Biochemist: The target is a DUF3907 family protein from Bacillaceae.

Its sequence is: MENTRLKSELKRVVVFLEDVVDKITNYLNDTTITSLENEIAGDKDYFLKLLKSIRKLVVFCEEALDACITILRNQPFKEDVANQLLFKVYQQCIERYFHPKNDVWYEDSRSAYSSTKAIVFRKTPPPSLADLITAFEDDFQVVREALDKGVQPQF

The starting minibinder is: GLEERYRRLREQAEEFAKREPEAGRAFLEYLERVDVRNEELLGSFERIFRYMLWSDDPEEYLPVLEDRMELDAELGASDEAAR

The predicted pose of the binder on its target:
Amino acid sequence: MENTRLKSELKRVVVFLEDVVDKITNYLNDTTITSLENEIAGDKDYFLKLLKSIRKLVVFCEEALDACITILRNQPFKEDVANQLLFKVYQQCIERYFHPKNDVWYEDSRSAYSSTKAIVFRKTPPPSLADLITAFEDDFQVVREALDKGVQPQF
Amino acid sequence: GLEERYRRLREQAEEFAKREPEAGRAFLEYLERVDVRNEELLGSFERIFRYMLWSDDPEEYLPVLEDRMELDAELGASDEAAR
């Protein structure tokens, strides 16, 4: 029974990561610093940092996705390895989305009280990039809550 | 084949290490521990190296490599125990 719950959680994470990787990869394939500067006048160095942050996020998500698939294929299914991987997804994919190391945006702690989106950009971002990042917020939050419950089995 | 992919990756990493000594040396140390026959692990190394090549902070990707090696080691130990 616990194997079934962990496998279901990993499969849910796979679906989530597949979507994130697909959408960010497609965005990056169609986007250059020049295309961002054509969208809106802004800070070129900030735009470059935004692209770097998104590129780093997709790398961690893509490697996590590959690892999830590998564990799901493994015979026998190793619960302890699966738990370690879910913790890494939380630390390196989920937390990196909400708290990028280069601080190009931040999570507003007051969003829980106001029903506004939590992601706040440090400077004016290109609209296409802002739309991409904020569109993911609900999905990232759902997975964050699911993984937090799994790591801390309070329910 | 897999041996040619491994040799090519090592050569590229040696060239990369000339301009990024710390990240390149660390990558080569991890790569030395890769079993050439482990295509999935070699593929992960190839993919991560491409990101390191274009990064201004390639050392940030080293934890990804370490995590993947830990995963493969845990899976390998399980396979032997299951026999």

Structural biologist: All the structures and outcomes here are computed predictions, untested by experiment.

Biochemist: What does E40D+E60R+E74M do to the starting binder?

Structural biologist: This mutant scores about level with it, so the starting design remains the parent. The binder's Glu40 only grazes target Thr70, whereas Asp40 forms a salt bridge with target Arg73. Arg60 gives up the glutamate's bridges to target Lys56 and Arg96 and puts a positive charge beside that lysine. Met74 trades a backbone hydrogen bond with target Lys78 for contact with Asp80, Val81 and Gln84. Gains and losses may cancel.

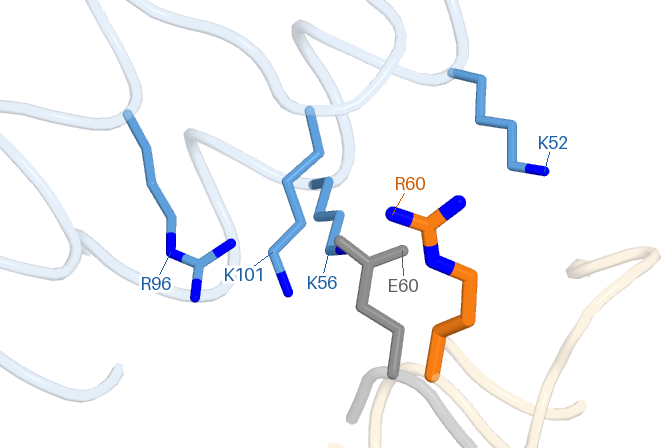
The binder's E60R edit, old side chain gray and new one orange, with target Lys52, Lys56, Arg96 and Lys101 in blue. Only one of the repeated predictions is pictured each time, with dashes for its possible hydrogen bonds; the text follows the consensus of the predictions, so the two can differ.

Biochemist: How about S44E?

Structural biologist: Predicted affinity decreases. Ser44, on the binder's third helix, hydrogen-bonds to target Glu63, and with glutamate there the binder cannot be placed reliably. A longer, negative side chain is probably unwelcome near the target's acidic Glu63 and Asp66. Serine stays.

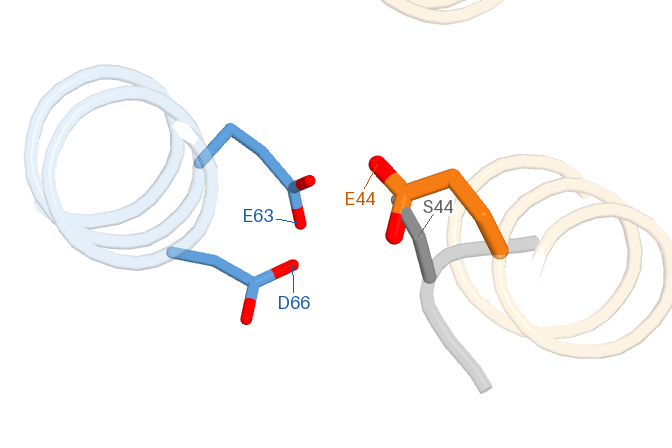
S44E on the binder, with target Glu63 and Asp66.

Biochemist: And L75T+D79Q?

Structural biologist: It scores below the parent and is dropped. In the parent, Leu75 on the fourth helix rests against target Asn74, while binder Asp79 has no consistent partner. The mutant has no dependable pose to inspect. The smaller, more polar threonine may cost some packing, but either edit could be responsible.

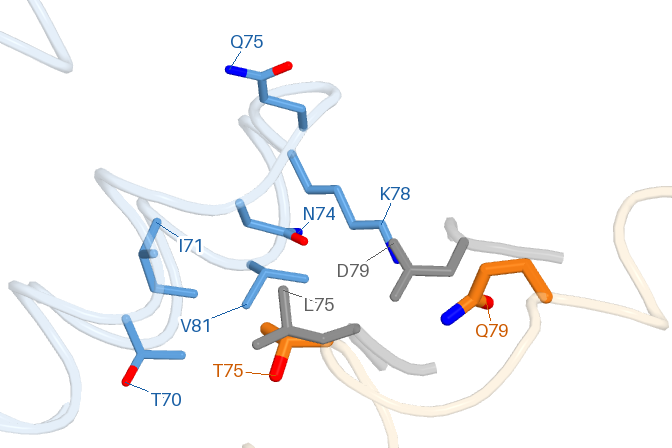
The binder's L75T+D79Q edits, with target residues including Ile71, Asn74, Lys78 and Val81.

Biochemist: What happens with E40D+S55T?

Structural biologist: It is a better predicted binder and becomes the parent. Again Asp40 replaces a glancing contact with target Thr70 by a salt bridge to Arg73. Binder position 55, in a loop, makes no lasting contact as either serine or threonine. Elsewhere, binder Arg47 settles against target Asp66 and binder Tyr51 hydrogen-bonds to target Glu62, while binder Leu71 leaves target Ala67. The new bridge is a plausible cause, though neither edit appears alone.

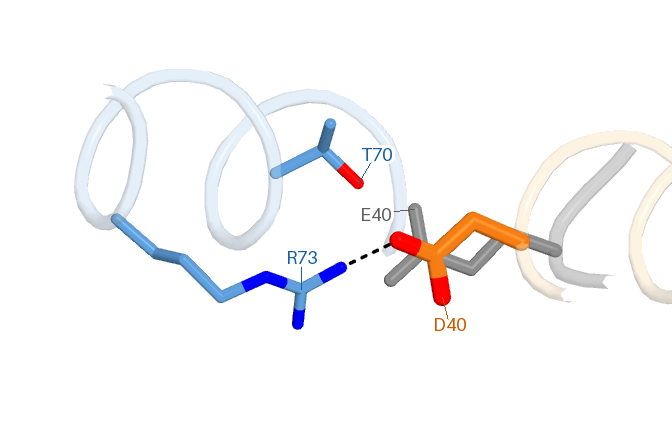
E40D on the binder, with target Thr70 and Arg73.

Biochemist: What about V64L?

Structural biologist: Predicted affinity increases, and Leu64 is carried forward. Both side chains lie against target Phe60 and Glu63 from the binder's fourth helix. Binder Leu71 also regains target Ala67 and loses Val81. Since position 64 keeps the same partners, leucine's extra reach probably fills the space beside the aromatic ring more snugly.

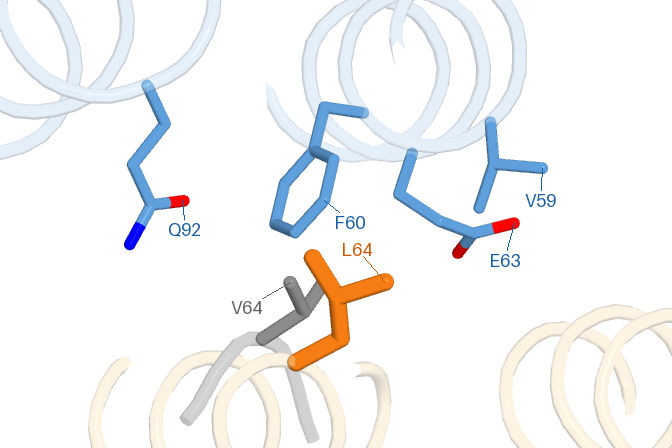
The binder's V64L edit, with target Val59, Phe60, Glu63 and Gln92.

Biochemist: How does V36P+Y51F fare?

Structural biologist: It scores above the parent, so both edits are kept. Binder Tyr51 touches target Val59 and hydrogen-bonds to Glu62. Phe51, lacking the hydroxyl, nestles against target Lys56, Val59 and Phe60, and binder Trp54 gains contact with target Lys52 and Arg55. There are apparent costs: target Asp66 loses binder Arg47 and sits near the like-charged binder Asp40, and binder Asp56 loses its bridge to target Lys52.

Without a hydroxyl to satisfy, the ring may settle better on the nonpolar patch. Binder position 36 has no steady partner before or after, but proline could help by stiffening its loop, so the credit stays with the pair.

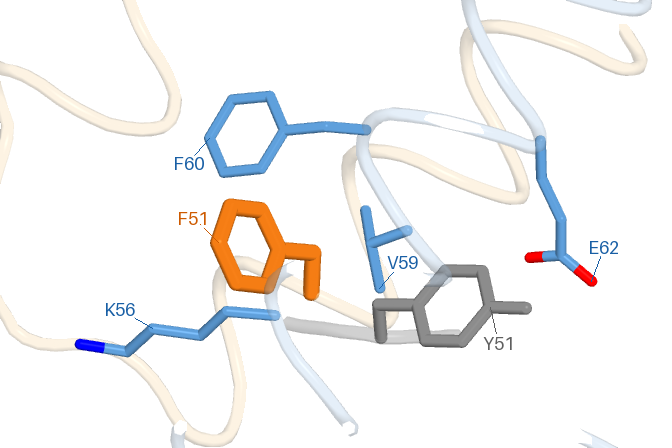
Y51F on the binder, with target Lys56, Val59, Phe60 and Glu62.

Biochemist: What comes of S44T+W54Y+E74D?

Structural biologist: A poorer predicted binder, so the parent stands. Thr44 only brushes target Glu63 and Asp66, losing serine's hydrogen bond. Tyr54 keeps none of tryptophan's packing against target Lys52, Arg55 and Lys56. Asp74 scarcely reaches target Val81 and Gln84, where glutamate has contact with Val81 and a backbone hydrogen bond with Lys78. Salt bridges to target Asp66 and Lys52 return, but the one to Arg73 goes. Every edited site loosens, so I can't single one out.

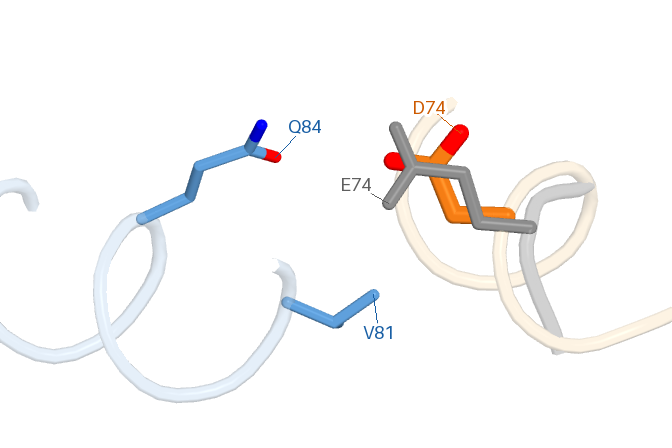
The binder's E74D edit, with target Val81 and Gln84.

Biochemist: And E59A+E60F?

Structural biologist: Predicted affinity decreases sharply, and neither edit is kept. The parent's Glu59 pairs with target Lys101, and its Glu60 with target Lys56 and Arg96. Ala59 loses touch with the target, while the new phenylalanine still lies against target Lys56 and Phe60 but cannot form salt bridges. Binder Phe51 and Trp54 lose some packing too. This basic region seems to need an acidic partner more than added hydrophobic bulk.

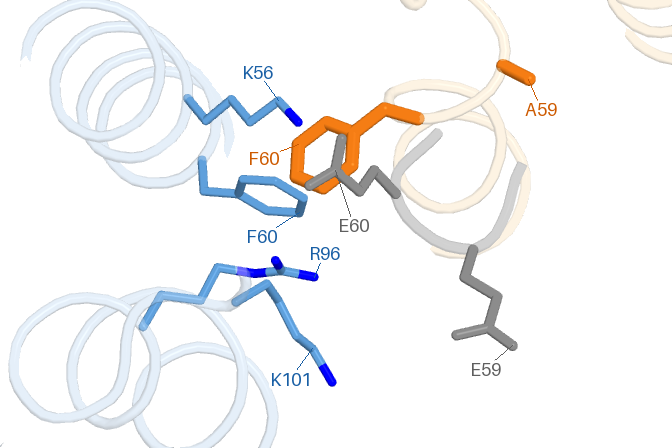
E59A+E60F on the binder, with target Lys56, Phe60, Arg96 and Lys101.

Biochemist: Where does L64F+L71A+E74L land?

Structural biologist: It scores far below the parent and is discarded. No trustworthy pose emerges, so I can only say what is at stake: binder Leu64 against target Phe60 and Glu63, binder Leu71 against target Ala67 and Ile71, and binder Glu74 against target Lys78 and Val81. Phenylalanine might overfill a space that suits leucine, and alanine might leave a cavity, but these effects aren't separated.

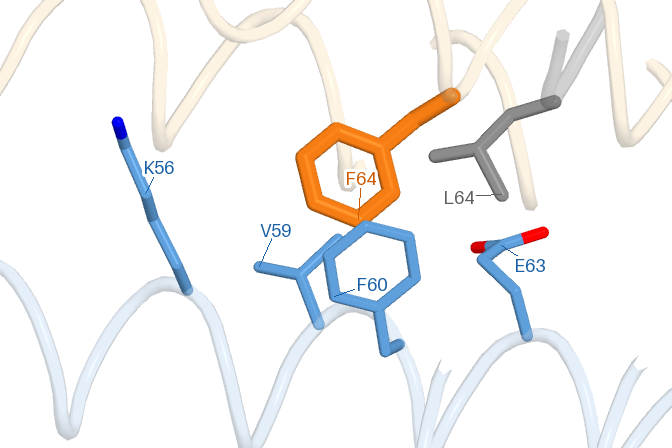
The binder's L64F edit, with target Lys56, Val59, Phe60 and Glu63.

Biochemist: What about G1S+E3R+E60D?

Structural biologist: Predicted affinity increases, and this mutant is the new parent. Binder positions 1 and 3 have no regular contact with the target in either version. Asp60 preserves glutamate's packing against target Lys56 and Phe60 and its bridges to Lys56 and Arg96, and adds a bridge to Lys101. The shorter side chain may centre the charge better among these basic residues, although the N-terminal edits could contribute indirectly.

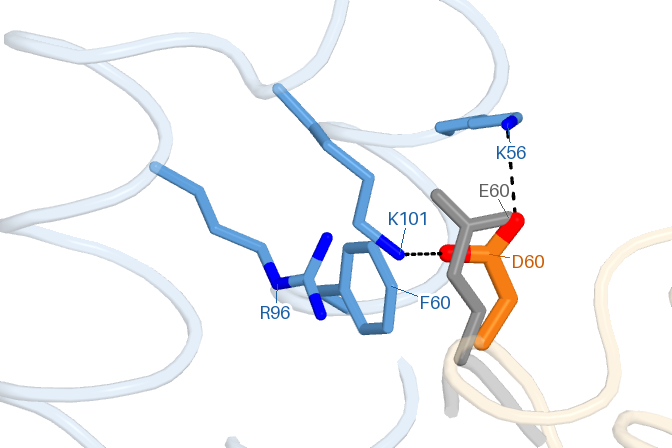
E60D on the binder, with target Lys56, Phe60, Arg96 and Lys101.

Biochemist: How does D60L+R68M compare?

Structural biologist: It is a much poorer predicted binder and is set aside. Leucine removes the binder's charge facing target Lys56, Arg96 and Lys101. Methionine replaces Arg68, which in the parent bridges to target Glu63 and Asp66 and hydrogen-bonds to Thr70. The mutant's placement is uncertain, perhaps because charge pairing is lost at both the basic and the acidic patch.

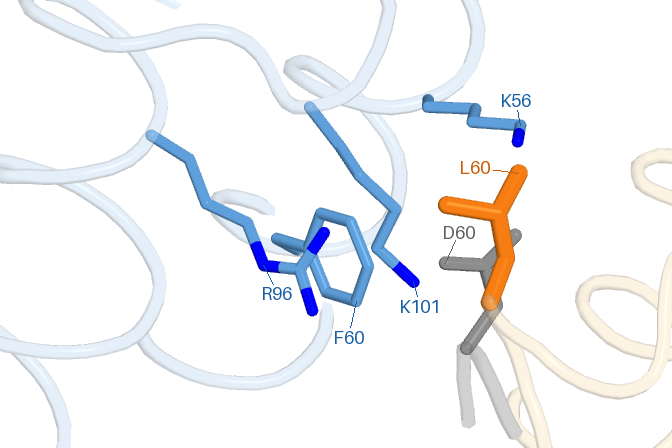
The binder's D60L edit, laid onto the parent's pose, with target Lys56, Phe60, Arg96 and Lys101.

Biochemist: And W54E by itself?

Structural biologist: Predicted affinity decreases steeply, so Trp54 stays. Its broad ring lies across target Lys52, Arg55 and Lys56, whereas glutamate just skims Arg55. Binder Phe51 and Asp60 also lose target Phe60, and Asp60 loses its bridge to target Arg96. An acid might look suited to these basic neighbours, but lysine and arginine have long hydrocarbon stems, and covering them appears to matter more here.

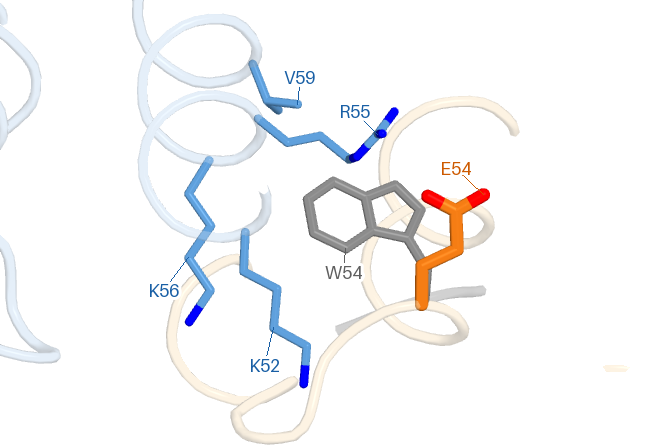
W54E on the binder, with target Lys52, Arg55, Lys56 and Val59.

Biochemist: What does F51W+D60N do?

Structural biologist: It scores far below the parent, which stays unchanged. Trp51 keeps target Val59 but exchanges Lys56 and Phe60 for Val58 and a hydrogen bond to Glu62, rather like the original tyrosine. Asn60, similar in size to aspartate but neutral, loses the salt bridges and hardly meets target Lys56 and Phe60. Binder Asp57 picks up bridges to target Lys52 and Lys56, evidently without compensating. The displaced ring, the missing charge or both could explain the drop.

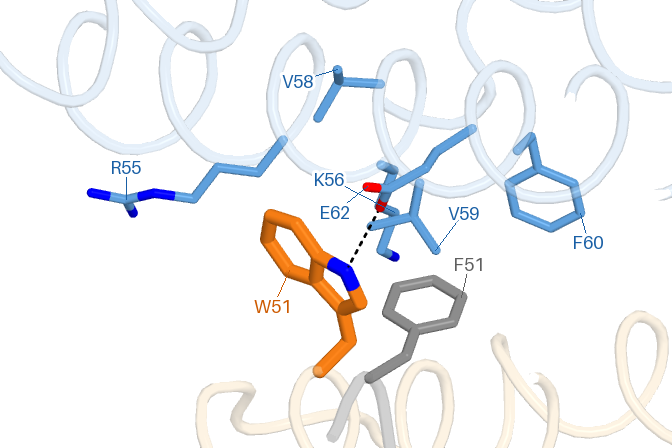
The binder's F51W edit, with target residues including Lys56, Val58, Val59, Phe60 and Glu62.

Biochemist: How about W54N+D67S?

Structural biologist: This is a far poorer predicted binder, and it isn't retained. Asn54 loses tryptophan's hold on the target, and binder Phe51 and Asp60 suffer the same losses as with W54E. Ser67 still touches target Lys88 but swaps aspartate's salt bridge for a hydrogen bond to Gln92, while binder Glu70 takes up a bridge to that lysine. The resemblance to W54E points toward the missing ring, without clearing D67S.

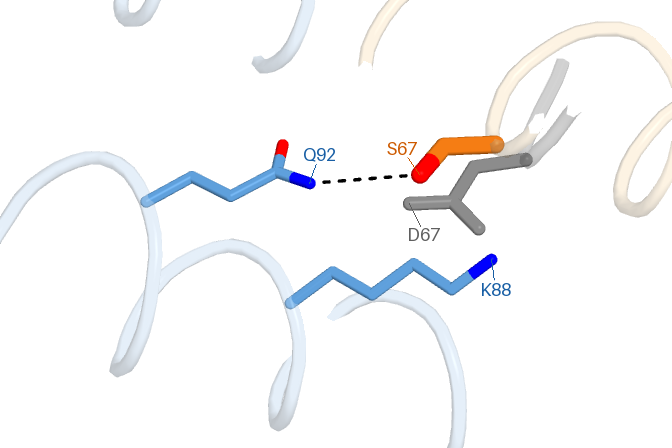
D67S on the binder, with target Lys88 and Gln92.

Biochemist: What happens with D40N+E59L+L75V?

Structural biologist: Predicted affinity decreases greatly, so the parent holds. Asn40 loses the bridge to target Arg73, and Leu59 loses glutamate's faint contact with target Arg96 and Lys101. In this parent, Leu75 meets target Asn74 and Val81 and has a backbone hydrogen bond with Lys78; Val75 retains only Asn74. The whole binder shifts, and its Phe51 and Trp54 lose packing, so the effect spreads beyond the edited sites.

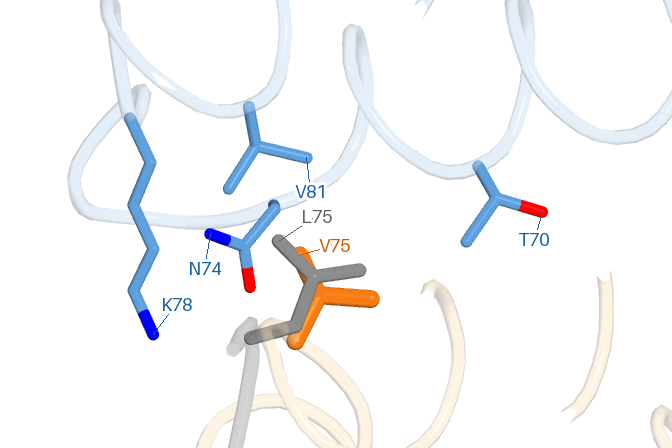
The binder's L75V edit, with target Thr70, Asn74, Lys78 and Val81.

Biochemist: And R47M+S78A?

Structural biologist: The mutant scores far below the parent and is dropped. Binder Arg47 leans on target Glu62 and forms a salt bridge with Glu63; methionine touches both but offers no charge. Binder position 78 contacts target Lys78 as either serine or alanine. Losing a positive charge at the acidic patch is the likelier cause, though it isn't isolated.

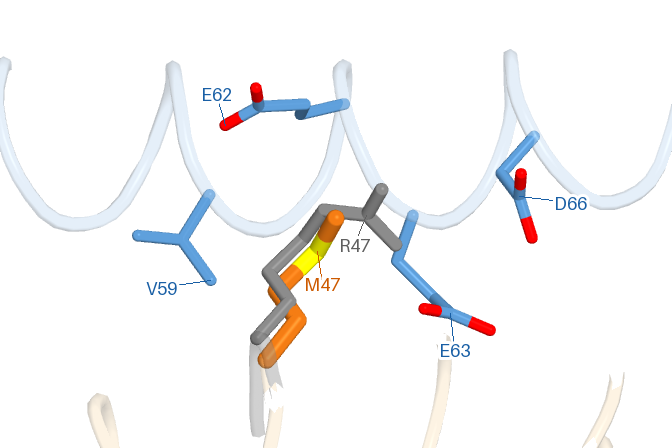
R47M on the binder, with target Val59, Glu62, Glu63 and Asp66.

Biochemist: What about D60V+R68Y?

Structural biologist: It is a much poorer predicted binder, and neither edit carries over. Valine cannot reproduce Asp60's bridges to target Lys56, Arg96 and Lys101, nor tyrosine Arg68's bridges to target Glu63 and Asp66. The pose is too uncertain to describe new contacts. As with D60L+R68M, the lost charges are a reasonable suspect.

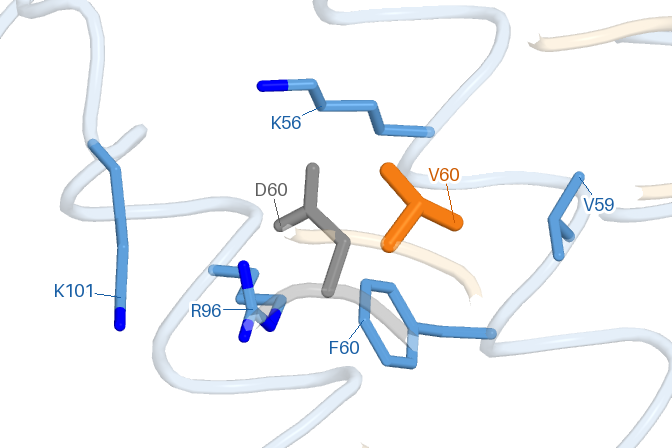
The binder's D60V edit, with target Lys56, Val59, Phe60, Arg96 and Lys101.

Biochemist: How does D57A fare?

Structural biologist: Predicted affinity decreases by a large margin, so Asp57 stays. This binder loop residue forms a salt bridge with target Lys101, while alanine finds no stable partner. Binder Phe51 also loses target Lys56 and Phe60, and binder Trp54 loses target Arg55, although binder Tyr61 gains target Lys56 and Val59. The aspartate may hold the loop so that the neighbouring rings sit well.

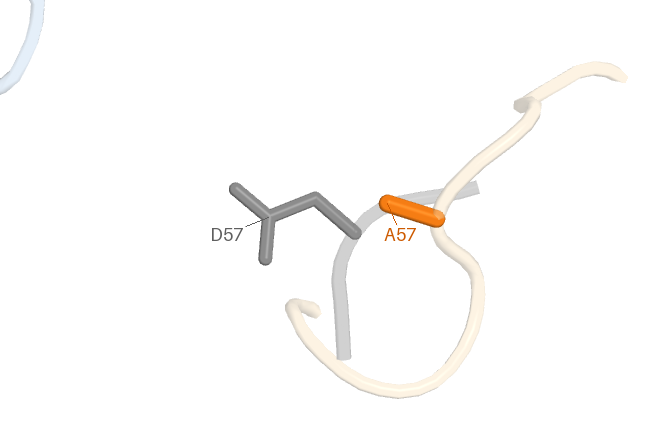
D57A, with the parent binder laid onto the mutant's pose and no target residue close enough to draw.

Biochemist: Which design is best overall?

Structural biologist: The one carrying G1S+E3R+V36P+E40D+Y51F+S55T+E60D+V64L. It scores far above the start, and its interface is predicted with confidence.

Its sequence is: SLRERYRRLREQAEEFAKREPEAGRAFLEYLERVDPRNEDLLGSFERIFRFMLWTDDPEDYLPLLEDRMELDAELGASDEAAR

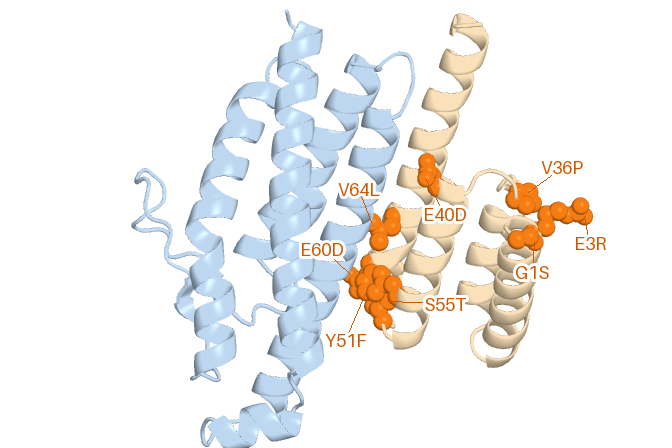
The final complex, with the target pale blue, the binder pale orange and side chains that differ from the start as orange spheres.

Biochemist: So what does this target want from a binder?

Structural biologist: The predictions favor a closely fitted nonpolar centre flanked by matched charges, supplied mostly by the binder's third and fourth helices. At the centre, binder Phe51 covers target Val59 and Phe60, binder Leu64 joins it against Phe60, and binder Trp54 spans target Lys52, Arg55 and Lys56. Binder Leu71 and Leu75 extend the packing toward target Ile71, Val81 and Leu85.

Around these, they favor aspartates at binder positions 57 and 60 for the target's Lys56, Arg96 and Lys101 cluster. The target's acidic Glu62, Glu63 and Asp66 suit binder arginines at 47 and 68, with a small hydrogen-bonding serine at 44. Binder Asp40 and Asp67 pair with target Arg73 and Lys88, respectively.

Single edits support the binder's Ser44, Trp54, Asp57 and Leu64 most directly; the rest relies on combined edits and modelled contacts. The predictions argue against glutamate at 44, giving up tryptophan at 54 and removing the acid at 57. More tentatively, they favor keeping the charges at 47, 60 and 68, and avoiding bigger rings at 51 and 64 or shorter side chains at 71 and 75.